Engineer: The target is a Bacteroidota response regulator with a CheY-like receiver domain and an AraC-type DNA-binding domain, though our sequence may cover just one domain.

Target sequence: MTSIKSLCIIDDDPIYTFGVKKIIEMGNFDVNAMFYQNGQEAYEGLASKIDNGDPLPDMILLDINMPIWNGWKFLDEFLKIEPATNIIIYIISSSIDPNDTKKAKEYSVIKNFIVKPISIEKVKELLEENT

Starting minibinder, 94 residues: DDDDESDEERRRRKLERLLRRFKRQLQRLEERMKKRKDHSERQLKIFEKYLRMFFILKRIIASGKPSIDDFADVFSDDDIRELKKFIKAVRRDD

Here is the predicted structure of the unmutated complex.
């Protein structure tokens, strides 16, 4: 059993990411959060951690609609360098398109698809479900 | 015929203006919260409610279906009701 100690948020929306930061602070969750603003930045940051032998996050909350690399592009590229990842990955999206939820099911590494925004109660649920 | 905009395009444009107003309200609230070292649970709940309404509206606009009532099967009745209250509140601030 491994508790979630590090959380990676990949999302370009500064209003949403400010909200997530406040939820973590006010909820007194015992997690460290890292933030990337697009898929390419996230890929480069995580690839650098792999190259340096630094710890990867325990969980990723991944947005789909981002500039530069979208969430799908990030995931495809990340799985090339970490194909058997133990990282718990959720898609967090504002999309209501059923094709997006259907596409998420094609990725075995995706634990679930969650609609934005995430609440303090949902963060607690995600952390508890994976302990 | 010089403005051949459909009723749906007009409603979409209205919703997009409303989204920008919501964004301004969230930014004002964010700035107020940054100025304080301590935040009440009540202030966080207000911010979370505005954030939720903002993202619901954003999803409605992105769907290309510019009527809030078309989403009664997607969002809860409570969420739709709250969104309409927020729309009224945002319009009064302007």
């Amino acid at each position: 059993m491994t508790s979630i100690k590090s959380l990676c948020i990949i999302d370009d929306d500064p209003i949403y990411t400010f909200g997530v930061k406040k939820i973590i602070e006010m909820g007194n969750f015992d997690v460290n959060a890292m933030f990337y603003q697009n898929g390419q930045e996230a890929y480069e940051g995580l690839a650098s951690k792999i190259d340096n032998g630094d710890p990867l996050p325990d969980m990723i909350l991944l947005d789909i609609n981002m500039p530069i690399w979208n969430g799908w592009k990030f995931l495809d590229e990340f799985l090339k360098i970490e194909p058997a990842t133990n990282i718990i990955i959720y898609i967090i999206s504002s999309s209501i398109d059923p094709n997006d939820t259907k596409k998420a099911k094609e990725y075995s590494v995706i634990k679930n698809f969650i609609v934005k925004p995430i609440s303090i109660e949902k963060v607690k649920e995600l952390l508890e479900e994976n302990t | 015929d010089d403005d051949d905009e459909s009723d749906e395009e007009r409603r979409r444009r209205k919703l997009e203006r409303l989204l920008r107003r919501f964004k301004r309200q969230l930014q004002r609230l964010e700035e107020r919260m940054k100025k304080r070292k301590d935040h009440s649970e009540r202030q966080l709940k207000i911010f979370e409610k505005y954030l939720r309404m903002f993202f619901i509206l954003k999803r409605i606009i992105a769907s290309g279906k510019p009527s809030i009532d078309d989403f009664a099967d997607v969002f809860s009745d409570d969420d739709i009701r709250e969104l309409k209250k927020f729309i009224k509140a945002v319009r009064r601030d302007d």

Where is the site?

Analyst: It spans the target's helical residues P14, I15, Y16, F18, G19, K22, I23, E25, M26 and I120, strand residue V115, and loop residues D13, S94, I96, K116, P117 and I118. Every structure and binding effect discussed here is computed, not measured. The starting binder is our first working design, and it has no reliably predicted position on the target.

Engineer: The first step makes E48D and R59E in the binder's second helix. Is that deleterious to binding?

Analyst: No, it is predicted to be about neutral. One acid shortens and a positive charge turns negative, but neither version docks convincingly, so there are no contacts to compare. The working design stays.

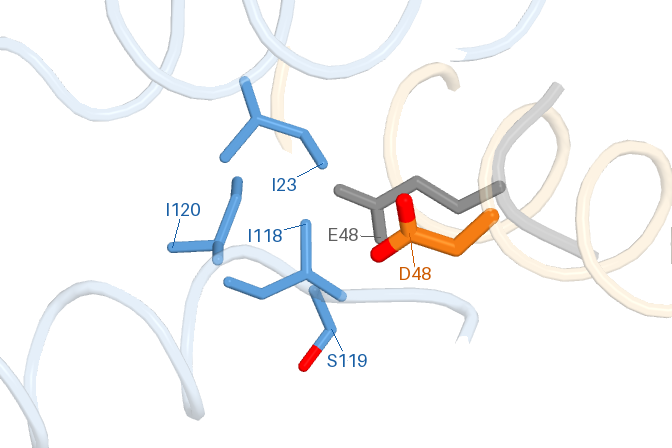
Binder edit E48D near target I23, I118, S119 and I120, with the old side chain gray, the new one orange and target residues blue. Here and below, any dashes link polar atoms that lie close in one sampled model; only those that persist from model to model count as bonds in the text.

Engineer: Do R52W and R59L, in the same helix, disrupt association with the target?

Analyst: Yes, predicted association suffers, and both are dropped. Two arginines become hydrophobic, yet the placement remains uncertain, so contacts offer no explanation.

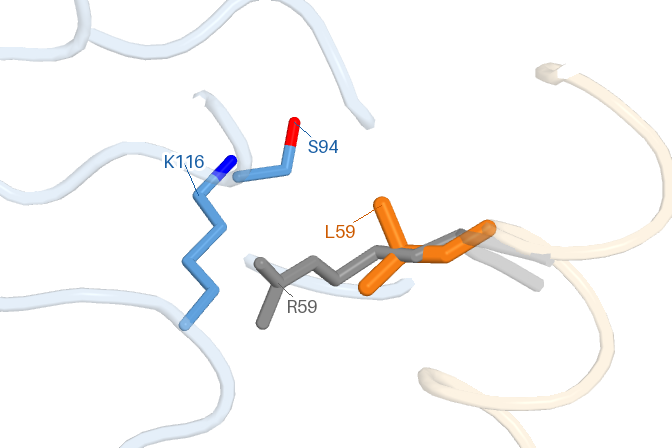
Binder edit R59L near target S94 and K116, with the old binder laid onto the new pose.

Engineer: Where does L26E in the first helix, with S63L in the second, stand against the working design?

Analyst: Behind it in the predictions, so neither stays. One position trades a hydrophobic side chain for a charge and the other loses a hydroxyl, but without a dependable pose the cause is unclear.

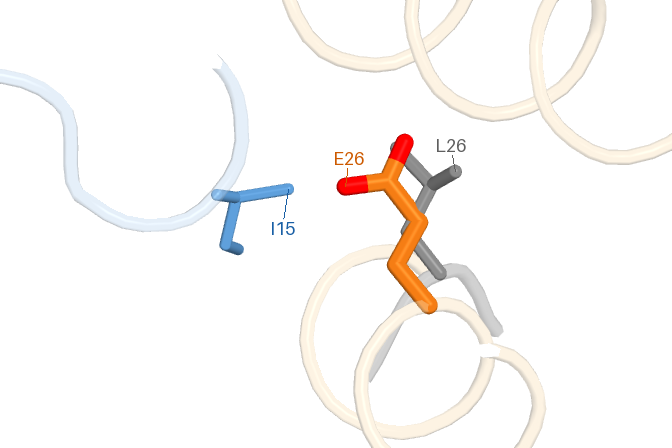
Binder edit L26E near target I15.

Engineer: Does R52I, with F71Y in a binder loop, make a better or a worse binder?

Analyst: A worse one, as modelled. Neither the branched isoleucine nor the added hydroxyl gives a settled interface to interpret. We keep the starting sequence.

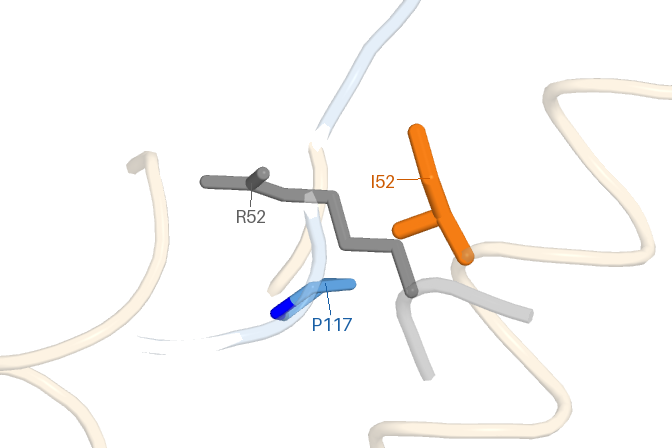
Binder edit R52I near target P117.

Engineer: If L51A and R59H are made in the second helix, does binding suffer?

Analyst: No, it is expected to hold about steady. Both side chains shrink and the binder still has no clear placement, so this says little about either position. The working design is unchanged.

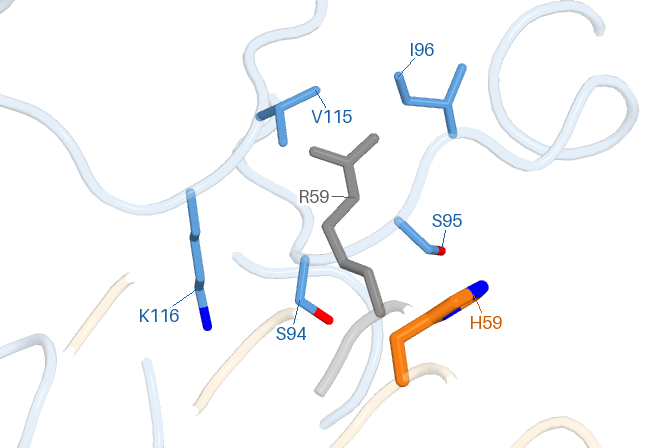
Binder edit R59H near target S94, S95, I96, V115 and K116.

Engineer: Is E30M in the first helix, with R59I in the second, deleterious?

Analyst: No, it is predicted to be advantageous, and a credible pose appears. Binder M30 lies against target I15 and F18, while binder I59 meets target S94 and I96. Replacing charges with hydrophobic side chains plausibly suits these largely nonpolar patches, though the credit cannot be divided. Both edits enter the working design.

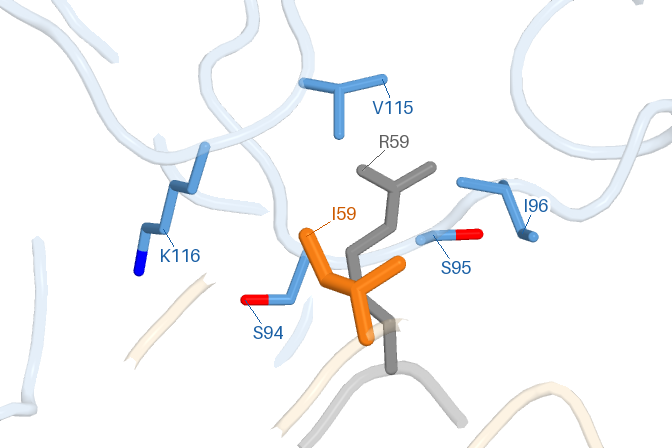
Binder edit R59I near target S94, S95, I96, V115 and K116.

Engineer: Do L26I and R52F disrupt association?

Analyst: Yes, severely, in the predictions. Binder L26 rests on target I15 and binder R52 on target P117, but the variant has no trustworthy pose. Branching near the backbone at 26 or a rigid ring at 52 may fit poorly. Both are discarded.

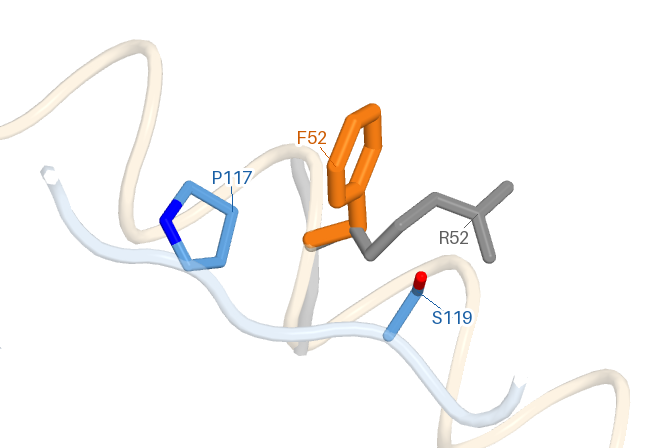
Binder edit R52F near target P117 and S119.

Engineer: Where does the variant with L26F and R52K stand?

Analyst: Behind the working design, as computed, so it is set aside. Binder F26 still touches target I15, binder K52 still touches target P117, and binder F47 adds contact with target K22. The contacts do not account for the decline.

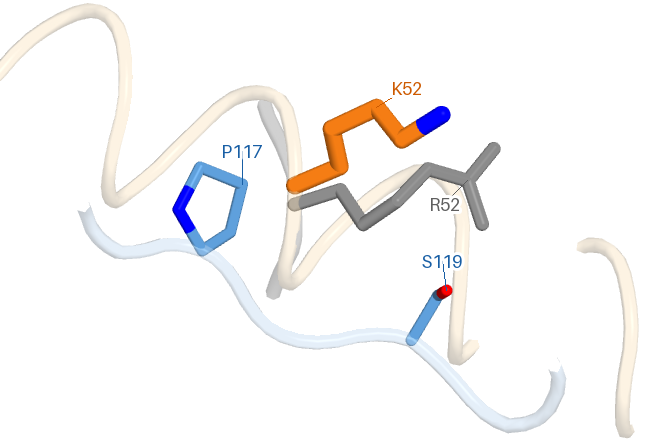
Binder edit R52K near target P117 and S119.

Engineer: Do K45L and F47T, in the second helix, make a better or a worse binder?

Analyst: A far worse one by prediction, and neither is kept. Binder K45 has no lasting target contact, whereas binder F47 covers target F18 and G19. After the edits, the docking becomes uncertain. Glycine leaves room for a ring that small, polar threonine probably cannot replace, although K45L may contribute.

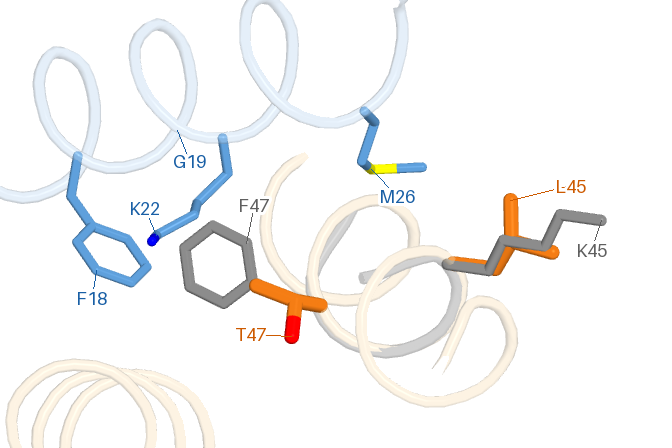
Binder edits F47T and K45L near target F18, G19, K22 and M26.

Engineer: With S40E and L44F in that helix, does binding suffer?

Analyst: No, predicted binding improves. Binder L44 touches target K22 and M26; F44 keeps both and reaches target I23 and I120. Binder position 40 has no consistent contact before or after, and binder F54 leaves target I15. The larger ring likely fills more hydrophobic surface, but it is not tested alone. Both edits join the working design.

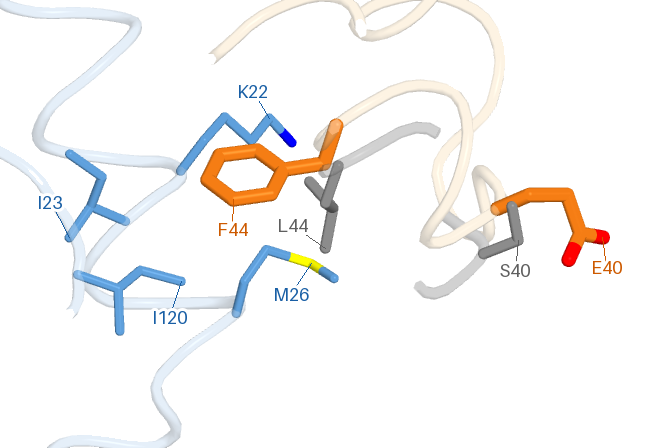
Binder edits L44F and S40E near target K22, I23, M26 and I120.

Engineer: Are M30R and E48K deleterious?

Analyst: Yes, strongly so in the model. Binder R30 keeps target F18 but gives up the contact M30 makes with target I15. Binder E48 sits near the like-charged target E121, while K48 only grazes target I120. The binder shifts, its M33 leaving target K22 and its F44 leaving target I120. A charge beside the hydrophobic patch may outweigh any relief of repulsion. Neither edit stays.

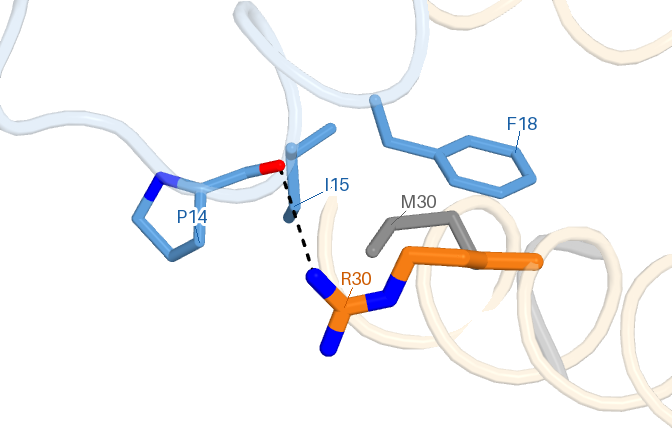
Binder edit M30R near target P14, I15 and F18.

Engineer: Does L51E, with P66V in a binder loop, disrupt association?

Analyst: Yes, predicted association is badly disrupted, and no reliable pose remains. Binder L51 only brushes target I15, G19 and P117, but a carboxylate there could be costly to bury. Binder P66 has no regular target contact, though losing proline could alter the loop. The working design keeps both original residues.

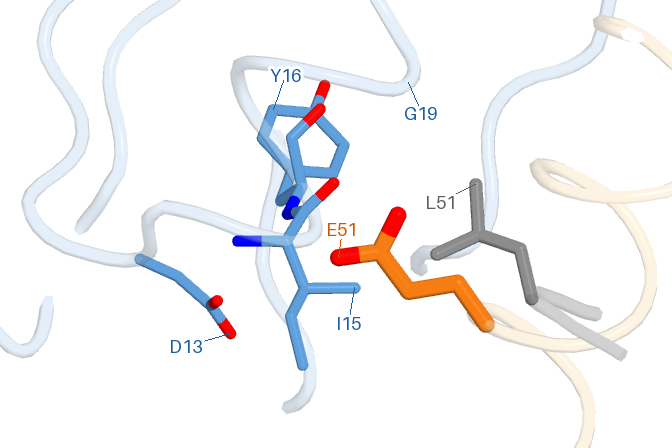
Binder edit L51E near target D13, I15, Y16 and G19, with the variant laid onto the earlier design's pose.

Engineer: Where do E48M and F71Q leave the binder relative to the working design?

Analyst: Ahead of it in the predictions. Binder M48 settles against target I23, replacing the acid near target E121, which plausibly swaps repulsion for hydrophobic packing. Binder Q71 gives up the contact F71 makes with target I96. Elsewhere, binder Q27 gains target I15, while binder R52 loses target P117 and binder I59 loses target S94. The gain belongs to the pair, and both are carried forward.

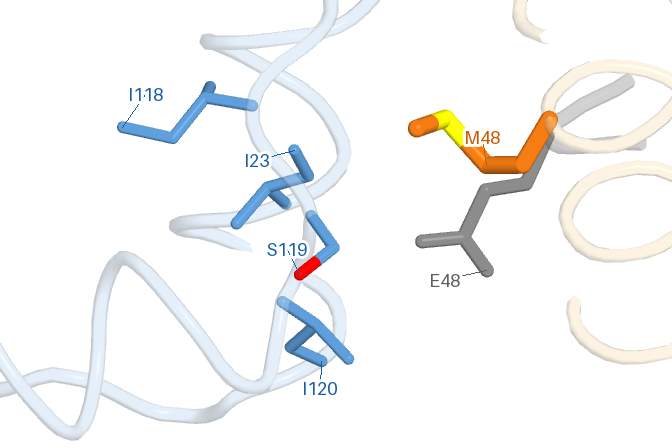
Binder edit E48M near target I23, I118, S119 and I120.

Engineer: Do K34P in the first helix and F47L in the second make a better or a worse binder?

Analyst: A much worse one, as computed. Binder K34 leans on target F18, a contact P34 loses, and proline may also distort the helix. Binder F47 covers target I15, F18 and G19, whereas L47 touches target F18 and K22. Other contacts rearrange: binder F54 and F55 take up target I15 as binder Q27 leaves it. Either edit could be responsible, and both are dropped.

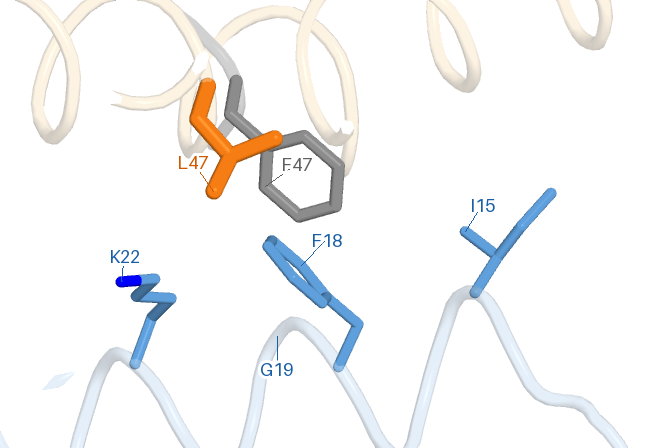
Binder edit F47L near target I15, F18, G19 and K22.

Engineer: If M30I and F44V are made, does binding suffer?

Analyst: Yes, it is expected to. Binder I30 preserves the contacts with target I15 and F18, but V44 retains only target M26, losing K22, I23 and I120. A salt bridge the working design now has between binder E40 and target K22 also disappears. Despite added contacts at binder 51, 52 and 59, valine's short reach seems the likelier cause. The working design stands.

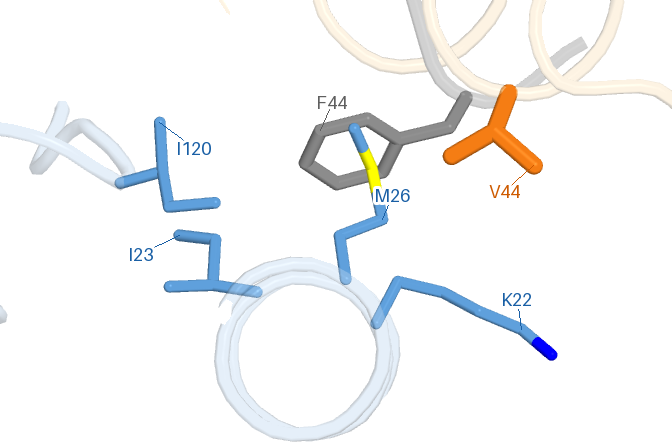
Binder edit F44V near target K22, I23, M26 and I120.

Engineer: Is M33I in the first helix, with I59M, deleterious?

Analyst: No, it is roughly neutral by prediction. Binder I33 keeps target F18 but loses the contact M33 makes with target K22. The longer binder M59 adds target S94 and V115 to I96. Target G19 passes from binder F47 to F44, and binder R52 regains target P117. Gains and losses may cancel, and the edits are not adopted.

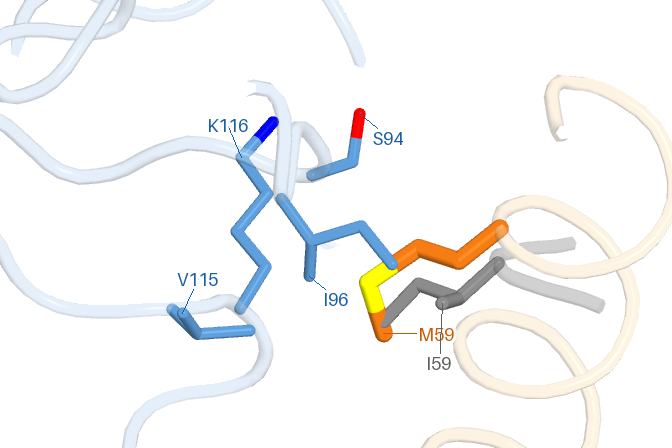
Binder edit I59M near target S94, I96, V115 and K116.

Engineer: Which design is best overall?

Analyst: The one carrying E30M, S40E, L44F, E48M, R59I and F71Q. It is predicted to bind far better than the start, with a confidently modelled interface.

Final sequence: DDDDESDEERRRRKLERLLRRFKRQLQRLMERMKKRKDHEERQFKIFMKYLRMFFILKIIIASGKPSIDDQADVFSDDDIRELKKFIKAVRRDD

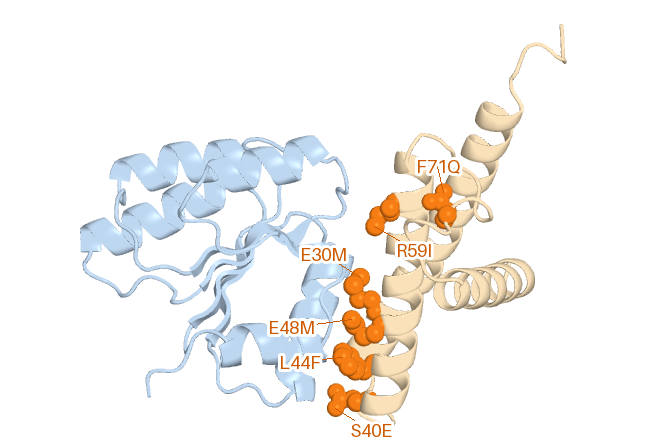
The whole final complex, with the target pale blue, the binder pale orange and side chains that differ from the start as orange spheres.

Engineer: What does this target want from a binder?

Analyst: The predictions favor broad hydrophobic coverage from two helices, with the caution that every edit comes paired with another. On the binder's first helix, L26, M30 and M33 offer flexible nonpolar side chains across target I15, F18 and K22, helped by binder K23, Q27 and K34.

On the second helix, they favor aromatic rings at binder 44, against target K22, I23, M26 and I120, and at binder 47, over target I15, F18 and G19. Uncharged methionine at binder 48 suits target I23, and leucine at binder 51 meets target P117. Binder F55, never varied, spans target Y16, S94, K116 and P117, while isoleucine or methionine at binder 59 covers target I96. Binder E40 pairs with target K22, though it also lies near the like-charged target E25.

The predictions argue against charges at binder 30, 48 and 51, smaller side chains at binder 44 and 47, and proline at binder 34. They also favor leaving binder L26 and R52 alone, since every variant replacing either fares worse.